The target was the Fe(2+)/alpha-ketoglutarate-dependent dioxygenase LpxO from Gammaproteobacteria.

Target sequence: MFATLPDGSRLPRHRDPYAGSLRFHLGLATPNDDRCFIEVDGQRYSWRDGEGVLFDETYIHYAENTSGENRLILFCDIERPMRYRWAQKS

Starting antibody Fv, numbered sequentially along each chain: VH: QVQLVESGGGLVKPGGSLRLSCVSSGFTISYRLMSWVRQAPGGGLEWVANILGPGGLDYYVDSVKGRFTSSRDNTKNSLFLQLNSLRAEDTGIYYCTRVAGNTMNWGQGTLVTVSS VL: DVVLTQSPLSLPVILGQPASISCRSSQSVLFLGTFTFLNWFQQRPGQSPRRLIYKASKRDSGVPERFSGSGSGTDFTLEISRVEAEDVGIYYCMQSIGFRYTFGQGTKVEIK

The predicted pose of the binder on its target:
């Protein structure tokens, strides 16, 4: 699936109720700019073209784009292993 | 400054196994897409794997599917590639790589030789 | 199963002169009508490969301006506007549509 986050938009804080999957993002055409980000459980990530990243959306998350450019990603759900947790700090 | 360092190559007989490592510094590999590329003795490049993360959605070129598997150790910032049932055609230099925007990082490679 | 065919496979060049390498894809590398996922790589003798160009025409960080990529559909070109001694090596095109990435067979660039 594909998702655009237009310049000037934001996705409000929420959490997904389904714990059976994780969310994968791949940057297709991104601003490559830290002003376009997602924050998951207090940890920020800003998309880059060609970079894939895995998120646990059962934690509180939100997104914001004030970069001046649109963000396009590929996303899909991946089956959660029993021991996987996003909460690990980097 | 991002560095990727591969290790674990060596000489092995057909049917043998090796475990390759890729240690990252300056970049945290946790939850990030990583890739393996190999180079045959004649110079040809082949994209071997796109490693999407935990949950088994790793993508492998058909010739290695079922024989190669990947794992990670986040505490060591390391990616591993387990090479099983090795064949002469698997001989080559193995690189780990990552892409982020206008930057692509490669390690120096590790040599795998599969020979009787 | 996308096959990339490079031409020529061996390219003798003269220092200070332009050079170009062609890459033809067996299928379009245009994604969603918008994105062209065609890449160019350089491998100098004894070194790891390095990406020069992504999305057909975008230079990677630190890549000199003498390298440029162009093309559309199935036909692509890497150009070196003024060959330098450090440009000796093997050049590969690569397509990155989906997760089944494939390389061209390589073009060896040598100083004449």
């Amino acid at each position: 699936m594909f998702a655009t986050l237009p310049d000037g938009s934001r996705l409000p804080r929420h959490r997904d109720p389904y714990a059976g999957s994780l969310r994968f993002h791949l940057g297709l055409a991104t601003p490559n700019d830290d002003r376009c980000f997602i924050e998951v459980d207090g940890q920020r990530y800003s998309w880059r073209d060609g970079e894939g990243v895995l998120f646990d959306e059962t934690y509180i998350h939100y997104a914001e784009n004030t970069s001046g450019e649109n963000r396009l990603i590929l996303f899909c759900d991946i089956e959660r292993p029993m021991r996987y947790r996003w909460a690990q700090k980097s | 400054q991002v560095q990727l360092v591969e290790s674990g190559g060596g000489l092995v007989k057909p049917g043998g196994s090796l475990r390759l490592s890729c240690v990252s510094s300056g970049f945290t590999i946790s939850y990030r897409l990583m890739s393996w590329v190999r180079q045959a003795p004649g110079g040809g490049l082949e994209w071997v794997a796109n490693i999407l993360g935990p949950g088994g959605l790793d993508y492998y070129v058909d010739s290695v599917k079922g024989r190669f598997t990947s794992s990670r150790d986040n505490t060591k910032n390391s990616l591993f590639l387990q090479l099983n049932s090795l064949r002469a055609e698997d001989t080559g230099i193995y690189y780990c790589t990552r892409v982020a925007g206008n930057t692509m990082n490669w390690g120096q490679g590790t040599l795998v030789t599969v020979s009787s | 199963d996308v096959v990339l065919t490079q031409s020529p496979l061996s390219l003798p060049v003269i220092l200070g002169q332009p050079a170009s390498i062609s890459c033809r894809s067996s299928q379009s590398v245009l994604f969603l009508g918008t994105f062209t996922f065609l890449n160019w790589f350089q491998q100098r003798p004894g070194q790891s490969p390095r990406r020069l160009i992504y999305k057909a025409s975008k230079r990677d960080s630190g890549v000199p301006e003498r390298f440029s990529g162009s093309g559309s559909g199935t036909d692509f070109t890497l150009e070196i506007s003024r060959v330098e001694a450090e440009d000796v090596g093997i050049y590969y095109c690569m397509q990155s549509i989906g997760f089944r990435y494939t390389f061209g067979q390589g073009t060896k660039v040598e100083i004449k």

All structures and outcomes below are unverified predictions, computed rather than measured.

## Trial 1

With heavy L33I + light F37W + light K55S, the binder was predicted to hold the target far less firmly than the template (the best design so far, here the starting one). Heavy Leu33 had formed a backbone hydrogen bond with target Gly52, light Phe37 had packed against target Leu28, and light Lys55 had paired with target Asp49. The variant had no reliable pose, leaving the cause unresolved.

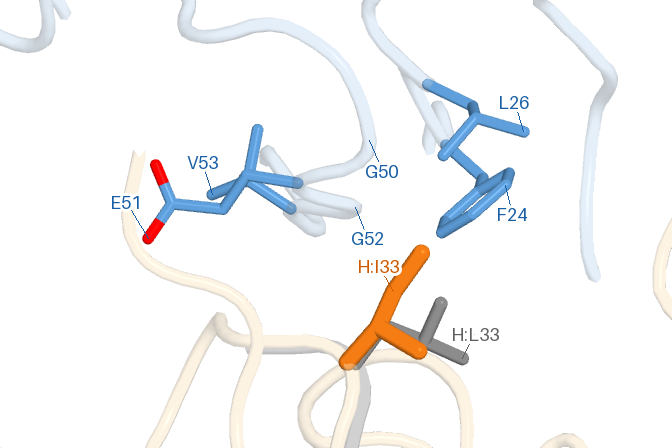
Heavy L33I overlaid on the earlier pose near target Leu26 and Gly52, with the old side chain gray, the new one orange and target residues blue. Here and below, any dashes link polar atoms that lie close in one sampled model; the discussion ignores those that don't recur across predictions.

## Trial 2

Applied to the template, heavy L33D + light F35W + light K55F strongly disfavored predicted binding, and again no dependable pose emerged. The replacements put a negative charge near target Glu51, enlarged the ring resting on target Ala29 and Leu72, and removed the charge that paired with Asp49. Any of these could have contributed.

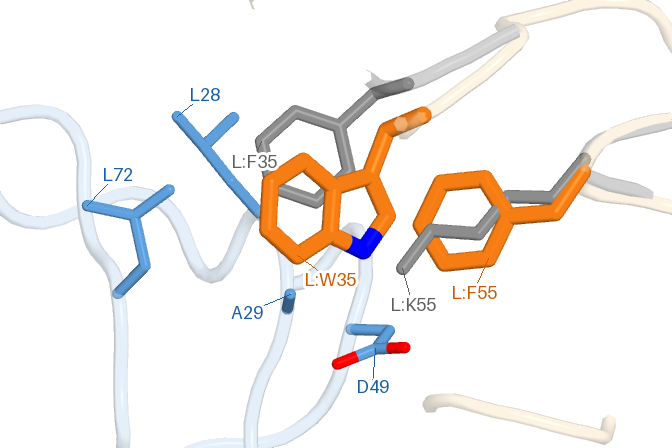
Light F35W + K55F overlaid on the earlier pose near target Ala29, Asp49 and Leu72.

## Trial 3

Against the template, heavy L33Y likely won on binding, and it was carried forward. The pose shifted: heavy Tyr33 packed against target Leu26 and Gly50, and the backbone hydrogen bond moved from target Gly52 to Gly50. Heavy Tyr31 and Pro54 gained contact with target Phe24, while heavy Arg32 left target Tyr45 and Val53. The larger ring probably seated the binder better on the hydrophobic strands.

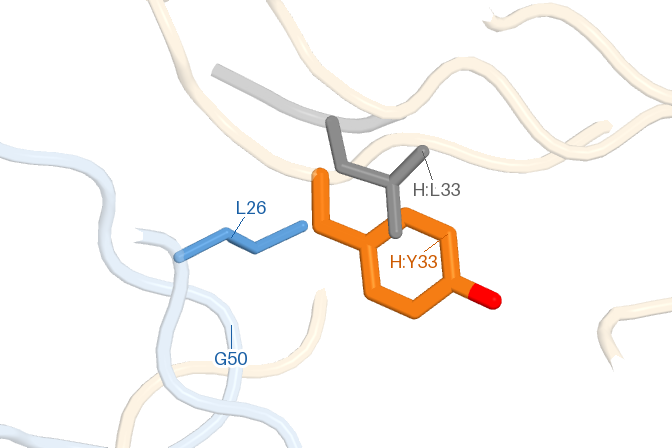
Heavy L33Y near target Leu26 and Gly50, with the old binder overlaid on the new pose.

## Trial 4

Heavy L52I + light F35K + light F99L produced much looser modelled binding than the template. Heavy Ile52 still reached target Leu26. However, light Lys35 lost the ring's contacts with target Thr4, Ala29, Asn70, Arg71 and Leu72, and light Leu99 lost target Phe2 and Leu28. Removing these aromatic rings was the probable cost.

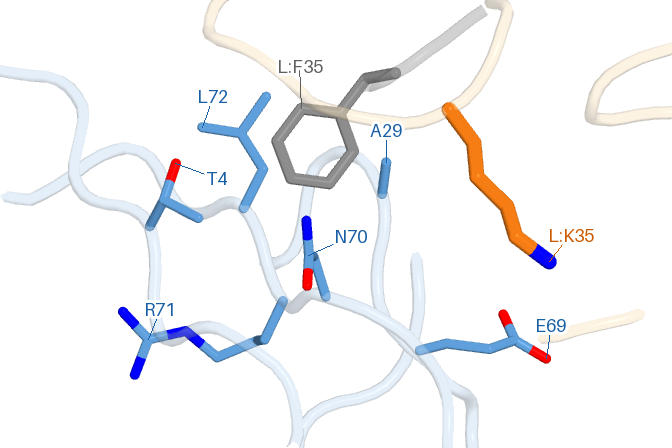
Light F35K near target Thr4, Ala29, Asn70 and Leu72.

## Trial 5

The interface after heavy T28S + heavy R32Q + light G98L was plausibly more stable, and this variant became the template. In CDR-H1, Gln32 traded a salt bridge with target Glu51 for a hydrogen bond to the target Gly52 backbone. In CDR-L3, Leu98 added nonpolar packing against target Phe2, which glycine had not offered. Heavy position 28 made no lasting contact in either form. The individual contributions were not separated.

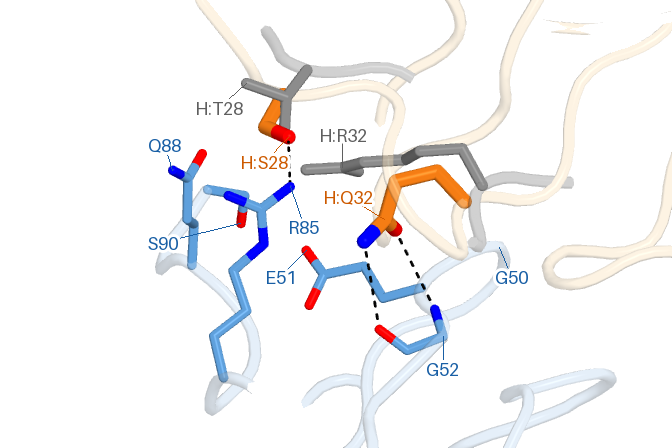
Heavy R32Q + T28S with target Glu51, Gly52 and Arg85.

## Trial 6

The light L32G variant's predicted affinity was about the same as that of the template, which was retained. Light Leu32 had only grazed target Thr4 and Leu72, so its side chain was apparently dispensable.

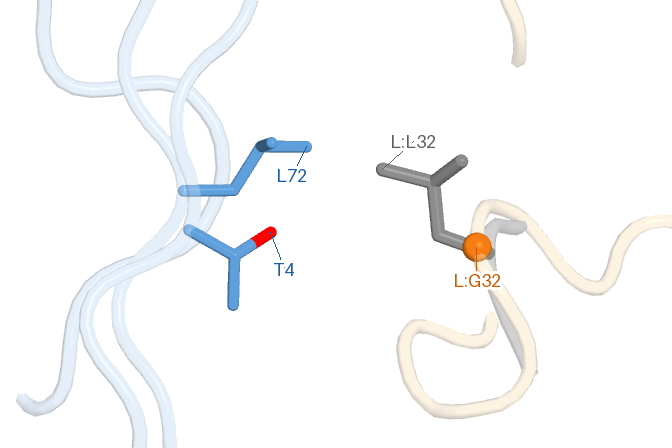
Light L32G near target Thr4 and Leu72.

## Trial 7

With heavy N102G + light V29L + light L32K + light G33N, the binder was expected to hold the target less firmly. None of these positions had more than marginal contact before or after, but light Leu98 lost its packing against target Phe2. Altered CDR-L1 geometry may have been responsible, although the contacts did not establish this.

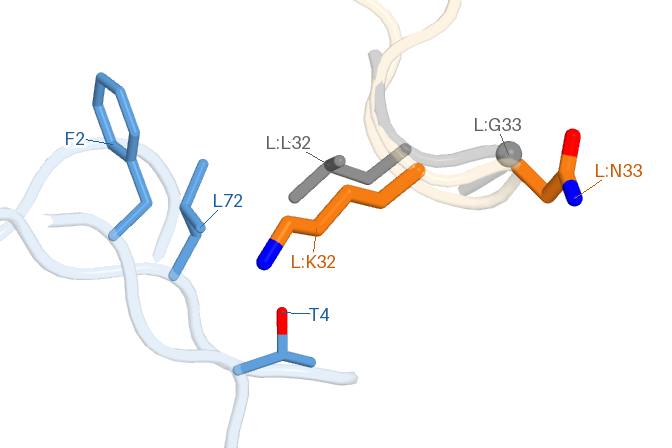
Light L32K + G33N near target Phe2, Thr4 and Leu72.

## Trial 8

Applied to the template, heavy V99T + light F35L + light F99W strongly disfavored modelled binding. Heavy Thr99 preserved the packing against target Asp49 and Gly50. Light Leu35 kept only target Ala29 and Leu72, and light Trp99 kept target Phe2 but lost Leu28. Light Phe31 and Phe37 also lost contacts, suggesting that the aromatic cluster depended on shape as well as hydrophobicity.

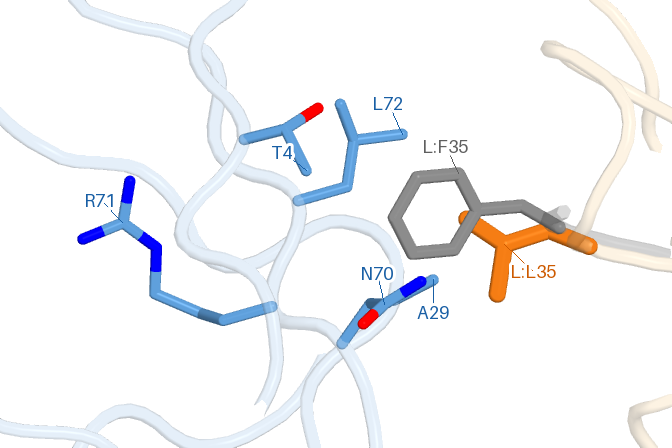
Light F35L near target Thr4, Ala29, Asn70 and Leu72.

## Trial 9

Against the template, heavy G101N likely lost on binding. This CDR-H3 position kept its backbone hydrogen bond with target Asp49 and gained contacts with target Asn32 and Arg48, yet heavy Gln32 lost its bond to target Gly52. Accommodating a side chain here may have strained the loop or displaced the neighboring interface.

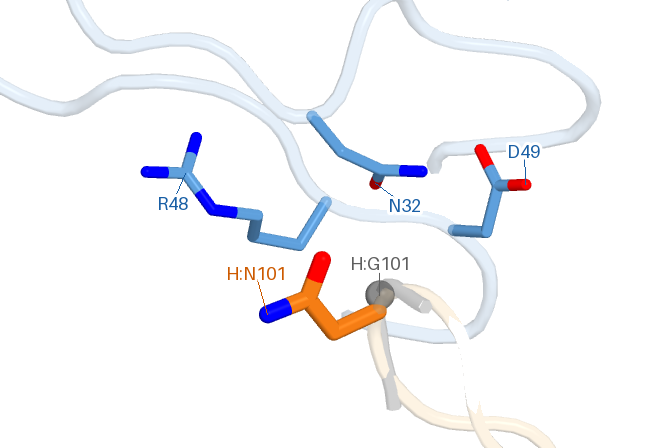
Heavy G101N near target Asn32, Arg48 and Asp49.

## Trial 10

Heavy Q32R + Y33L + V99F produced roughly equivalent predicted binding, and the template was unchanged. Heavy Arg32 restored the salt bridge with target Glu51, while heavy Leu33 kept the Leu26 contact and the backbone bond to Gly50. Heavy Phe99 only brushed target Asp49 and Gly50, and light Phe99 gained target Leu74. Gains and losses may have offset each other, and this pose evidently did not require tyrosine.

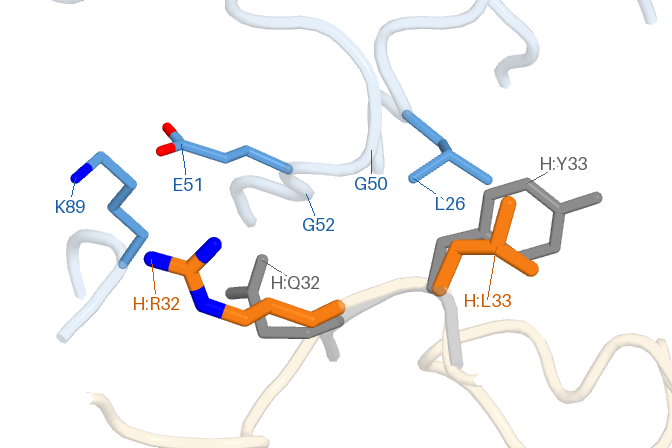
Heavy Q32R + Y33L near target Leu26, Gly50, Glu51 and Gly52.

## Trial 11

The interface after heavy Y31G + heavy Y33F + heavy G101Y + light K55N was plausibly far less stable, with no trustworthy pose. Heavy Tyr31 had covered target Phe24, Leu54 and Ile78, and light Lys55 had bonded to target Asp49 and the Thr30 backbone. Losing these side chains, or adding bulk at heavy position 101, seemed likelier causes than removing the heavy Tyr33 hydroxyl.

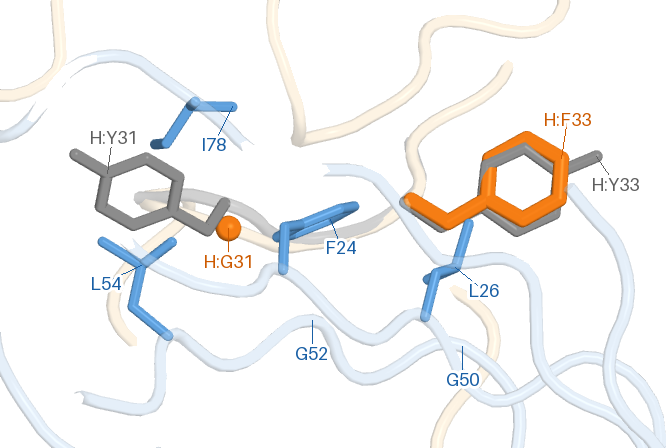
Heavy Y31G + Y33F overlaid on the earlier pose near target Phe24, Leu26, Leu54 and Ile78.

## Trial 12

The heavy Y33S + heavy L52V + heavy P54F + light F35I variant's computed affinity was much lower than the template's, and its placement was uncertain. Both heavy-chain side chains that had covered target Leu26 became smaller, a bulky ring replaced the proline against target Phe24 and Ile78, and light position 35 lost its ring. Hydrophobic fit probably suffered at several sites.

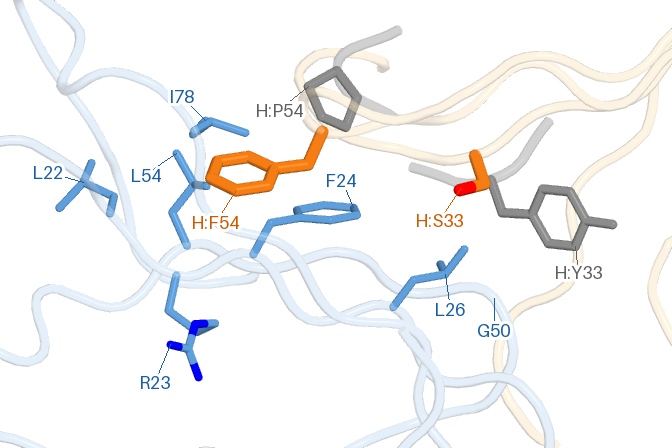
Heavy P54F + Y33S overlaid on the earlier pose near target Phe24, Leu26 and Ile78.

## Trial 13

With heavy A100S + light T34E + light F37Y, the binder was predicted to hold the target far less firmly. Heavy Ser100 gained a hydrogen bond to target Glu51, light Glu34 maintained the bond to target Asn70, and light Tyr37 still packed against target Ala29 and Leu72. Heavy Gln32 lost its bond to Gly52, but the contacts did not explain so large a decline. Burying additional polar groups was one possible cost.

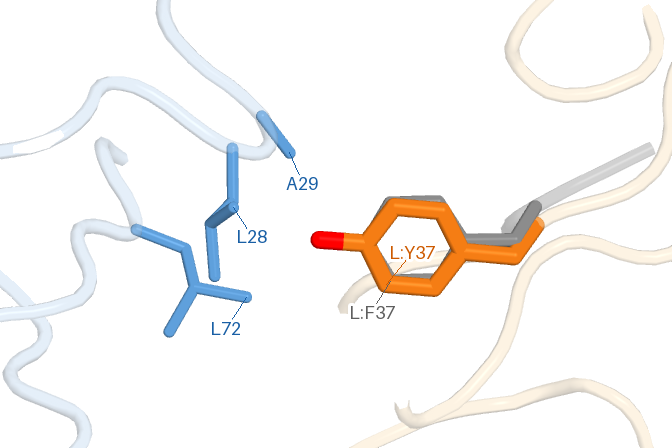
Light F37Y near target Leu28, Ala29 and Leu72.

## Trial 14

Applied to the template, heavy Y33S + heavy N102D + light F99G strongly disfavored predicted binding and yielded no credible pose. Heavy Asn102 had only grazed target Asn32. The two rings, in contrast, had covered target Leu26, Gly50, Phe2 and Leu28, a surface that serine and glycine were probably too small to fill.

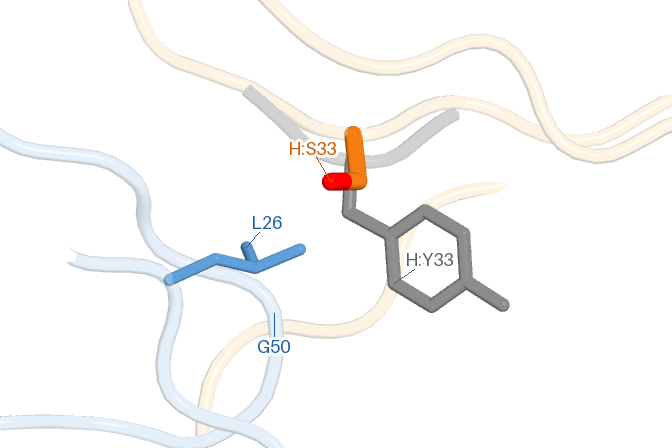
Heavy Y33S overlaid on the earlier pose near target Leu26 and Gly50.

## Trial 15

Against the template, heavy S30T + light F37S + light L98N likely lost on binding. Heavy position 30 remained without steady contact. Light Ser37 gave up target Ala29 and Leu72, light Asn98 scarcely reached target Phe2, and the hydrogen bonds to target Gly52 and Asn70 disappeared. Small polar side chains apparently suited this nonpolar patch poorly.

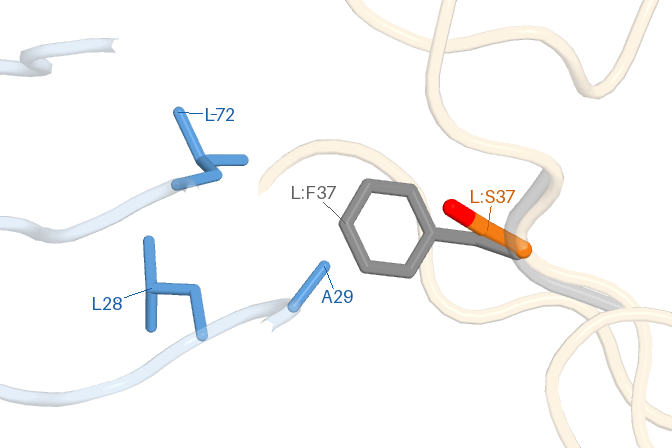
Light F37S near target Leu28, Ala29 and Leu72.

## Trial 16

Heavy S28R produced essentially equivalent modelled binding and was not adopted. Neither side chain engaged the target steadily, consistent with a tolerant position outside the interface.

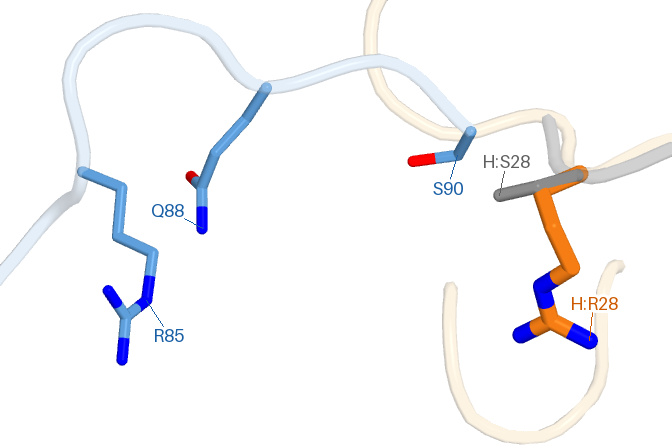
Heavy S28R with target Arg85, Gln88 and Ser90.

## Trial 17

The interface after light F35I was plausibly less stable than the template's. Light Ile35 retained target Ala29 and Leu72 but lost Thr4, Asn70 and Arg71, and neighboring light Thr34 lost its hydrogen bond to Asn70. This isolated replacement suggested that the flat ring's reach mattered, in agreement with the leucine and lysine variants.

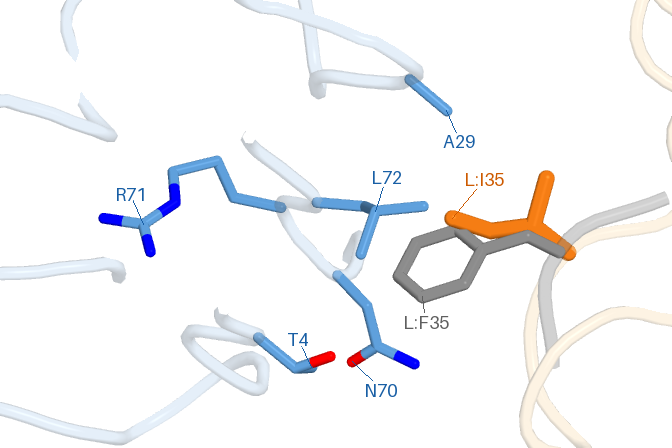
Light F35I near target Thr4, Ala29, Asn70, Arg71 and Leu72.

## Trial 18

The heavy Y33F + heavy P54S + heavy L57T + light Y54H variant's predicted affinity was higher, and it became the template. Heavy Phe33 kept packing against target Leu26 and Gly50, without the backbone bond. Heavy Ser54 retained target Phe24 but lost Ile78, heavy Thr57 gave up a faint contact with Leu74, and light framework His54 remained marginal. Elsewhere, heavy Leu52 gained target Leu74 and heavy Asn102 hydrogen-bonded to target Asn32. A subtle reseating may explain the gain, which could not be assigned to one replacement.

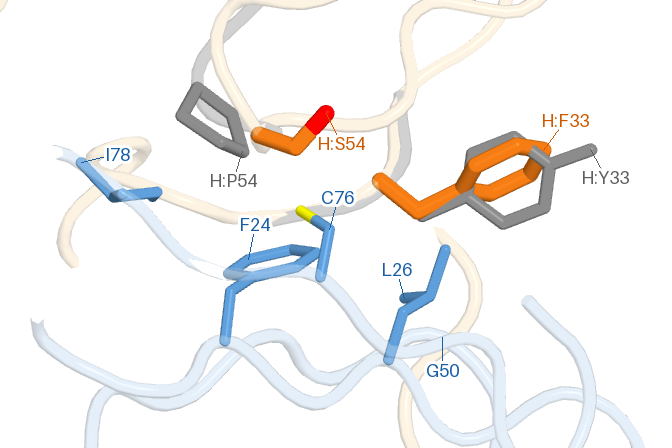
Heavy Y33F + P54S near target Phe24, Leu26, Gly50 and Ile78.

## Final design and target preferences

The best design came from trial 18 and had a confidently modelled interface, with predicted binding far better than at the start. It carried heavy T28S + R32Q + L33F + P54S + L57T and light Y54H + G98L.

Final sequence: VH: QVQLVESGGGLVKPGGSLRLSCVSSGFSISYQFMSWVRQAPGGGLEWVANILGSGGTDYYVDSVKGRFTSSRDNTKNSLFLQLNSLRAEDTGIYYCTRVAGNTMNWGQGTLVTVSS VL: DVVLTQSPLSLPVILGQPASISCRSSQSVLFLGTFTFLNWFQQRPGQSPRRLIHKASKRDSGVPERFSGSGSGTDFTLEISRVEAEDVGIYYCMQSILFRYTFGQGTKVEIK

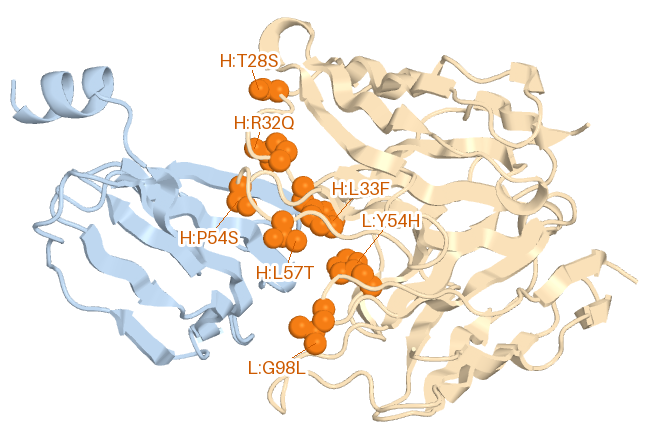
The final complex, with the target pale blue, the binder pale orange and side chains that differ from the start as orange spheres.

The predictions favored broad nonpolar coverage of the target's strands. On the heavy chain, this meant Tyr31 over target Phe24, Leu54 and Ile78, a large hydrophobic residue, preferably aromatic, at position 33 over Leu26 and Gly50, and Leu52 against Leu74. On the light chain, it meant phenylalanines at 31, 35, 37 and 99, plus Leu98, over target Phe2, Leu28, Ala29, Leu72 and Leu74. Light Phe35 had the most direct support.

Around this core, the favored polar contacts joined light Lys55 to target Asp49 and Thr30, light Lys58 to Glu69, light Thr34 to Asn70, heavy Gln32 to Gly52, heavy Asn102 to Asn32, and the heavy Gly101 backbone to Asp49. Heavy position 28 and light position 32 tolerated change.

The predictions argued against replacing light Phe35 or adding a side chain at heavy Gly101. On the evidence of combined replacements only, they also disfavored removing light Lys55, putting small or polar residues in place of the interface rings, and enlarging the light-chain phenylalanines.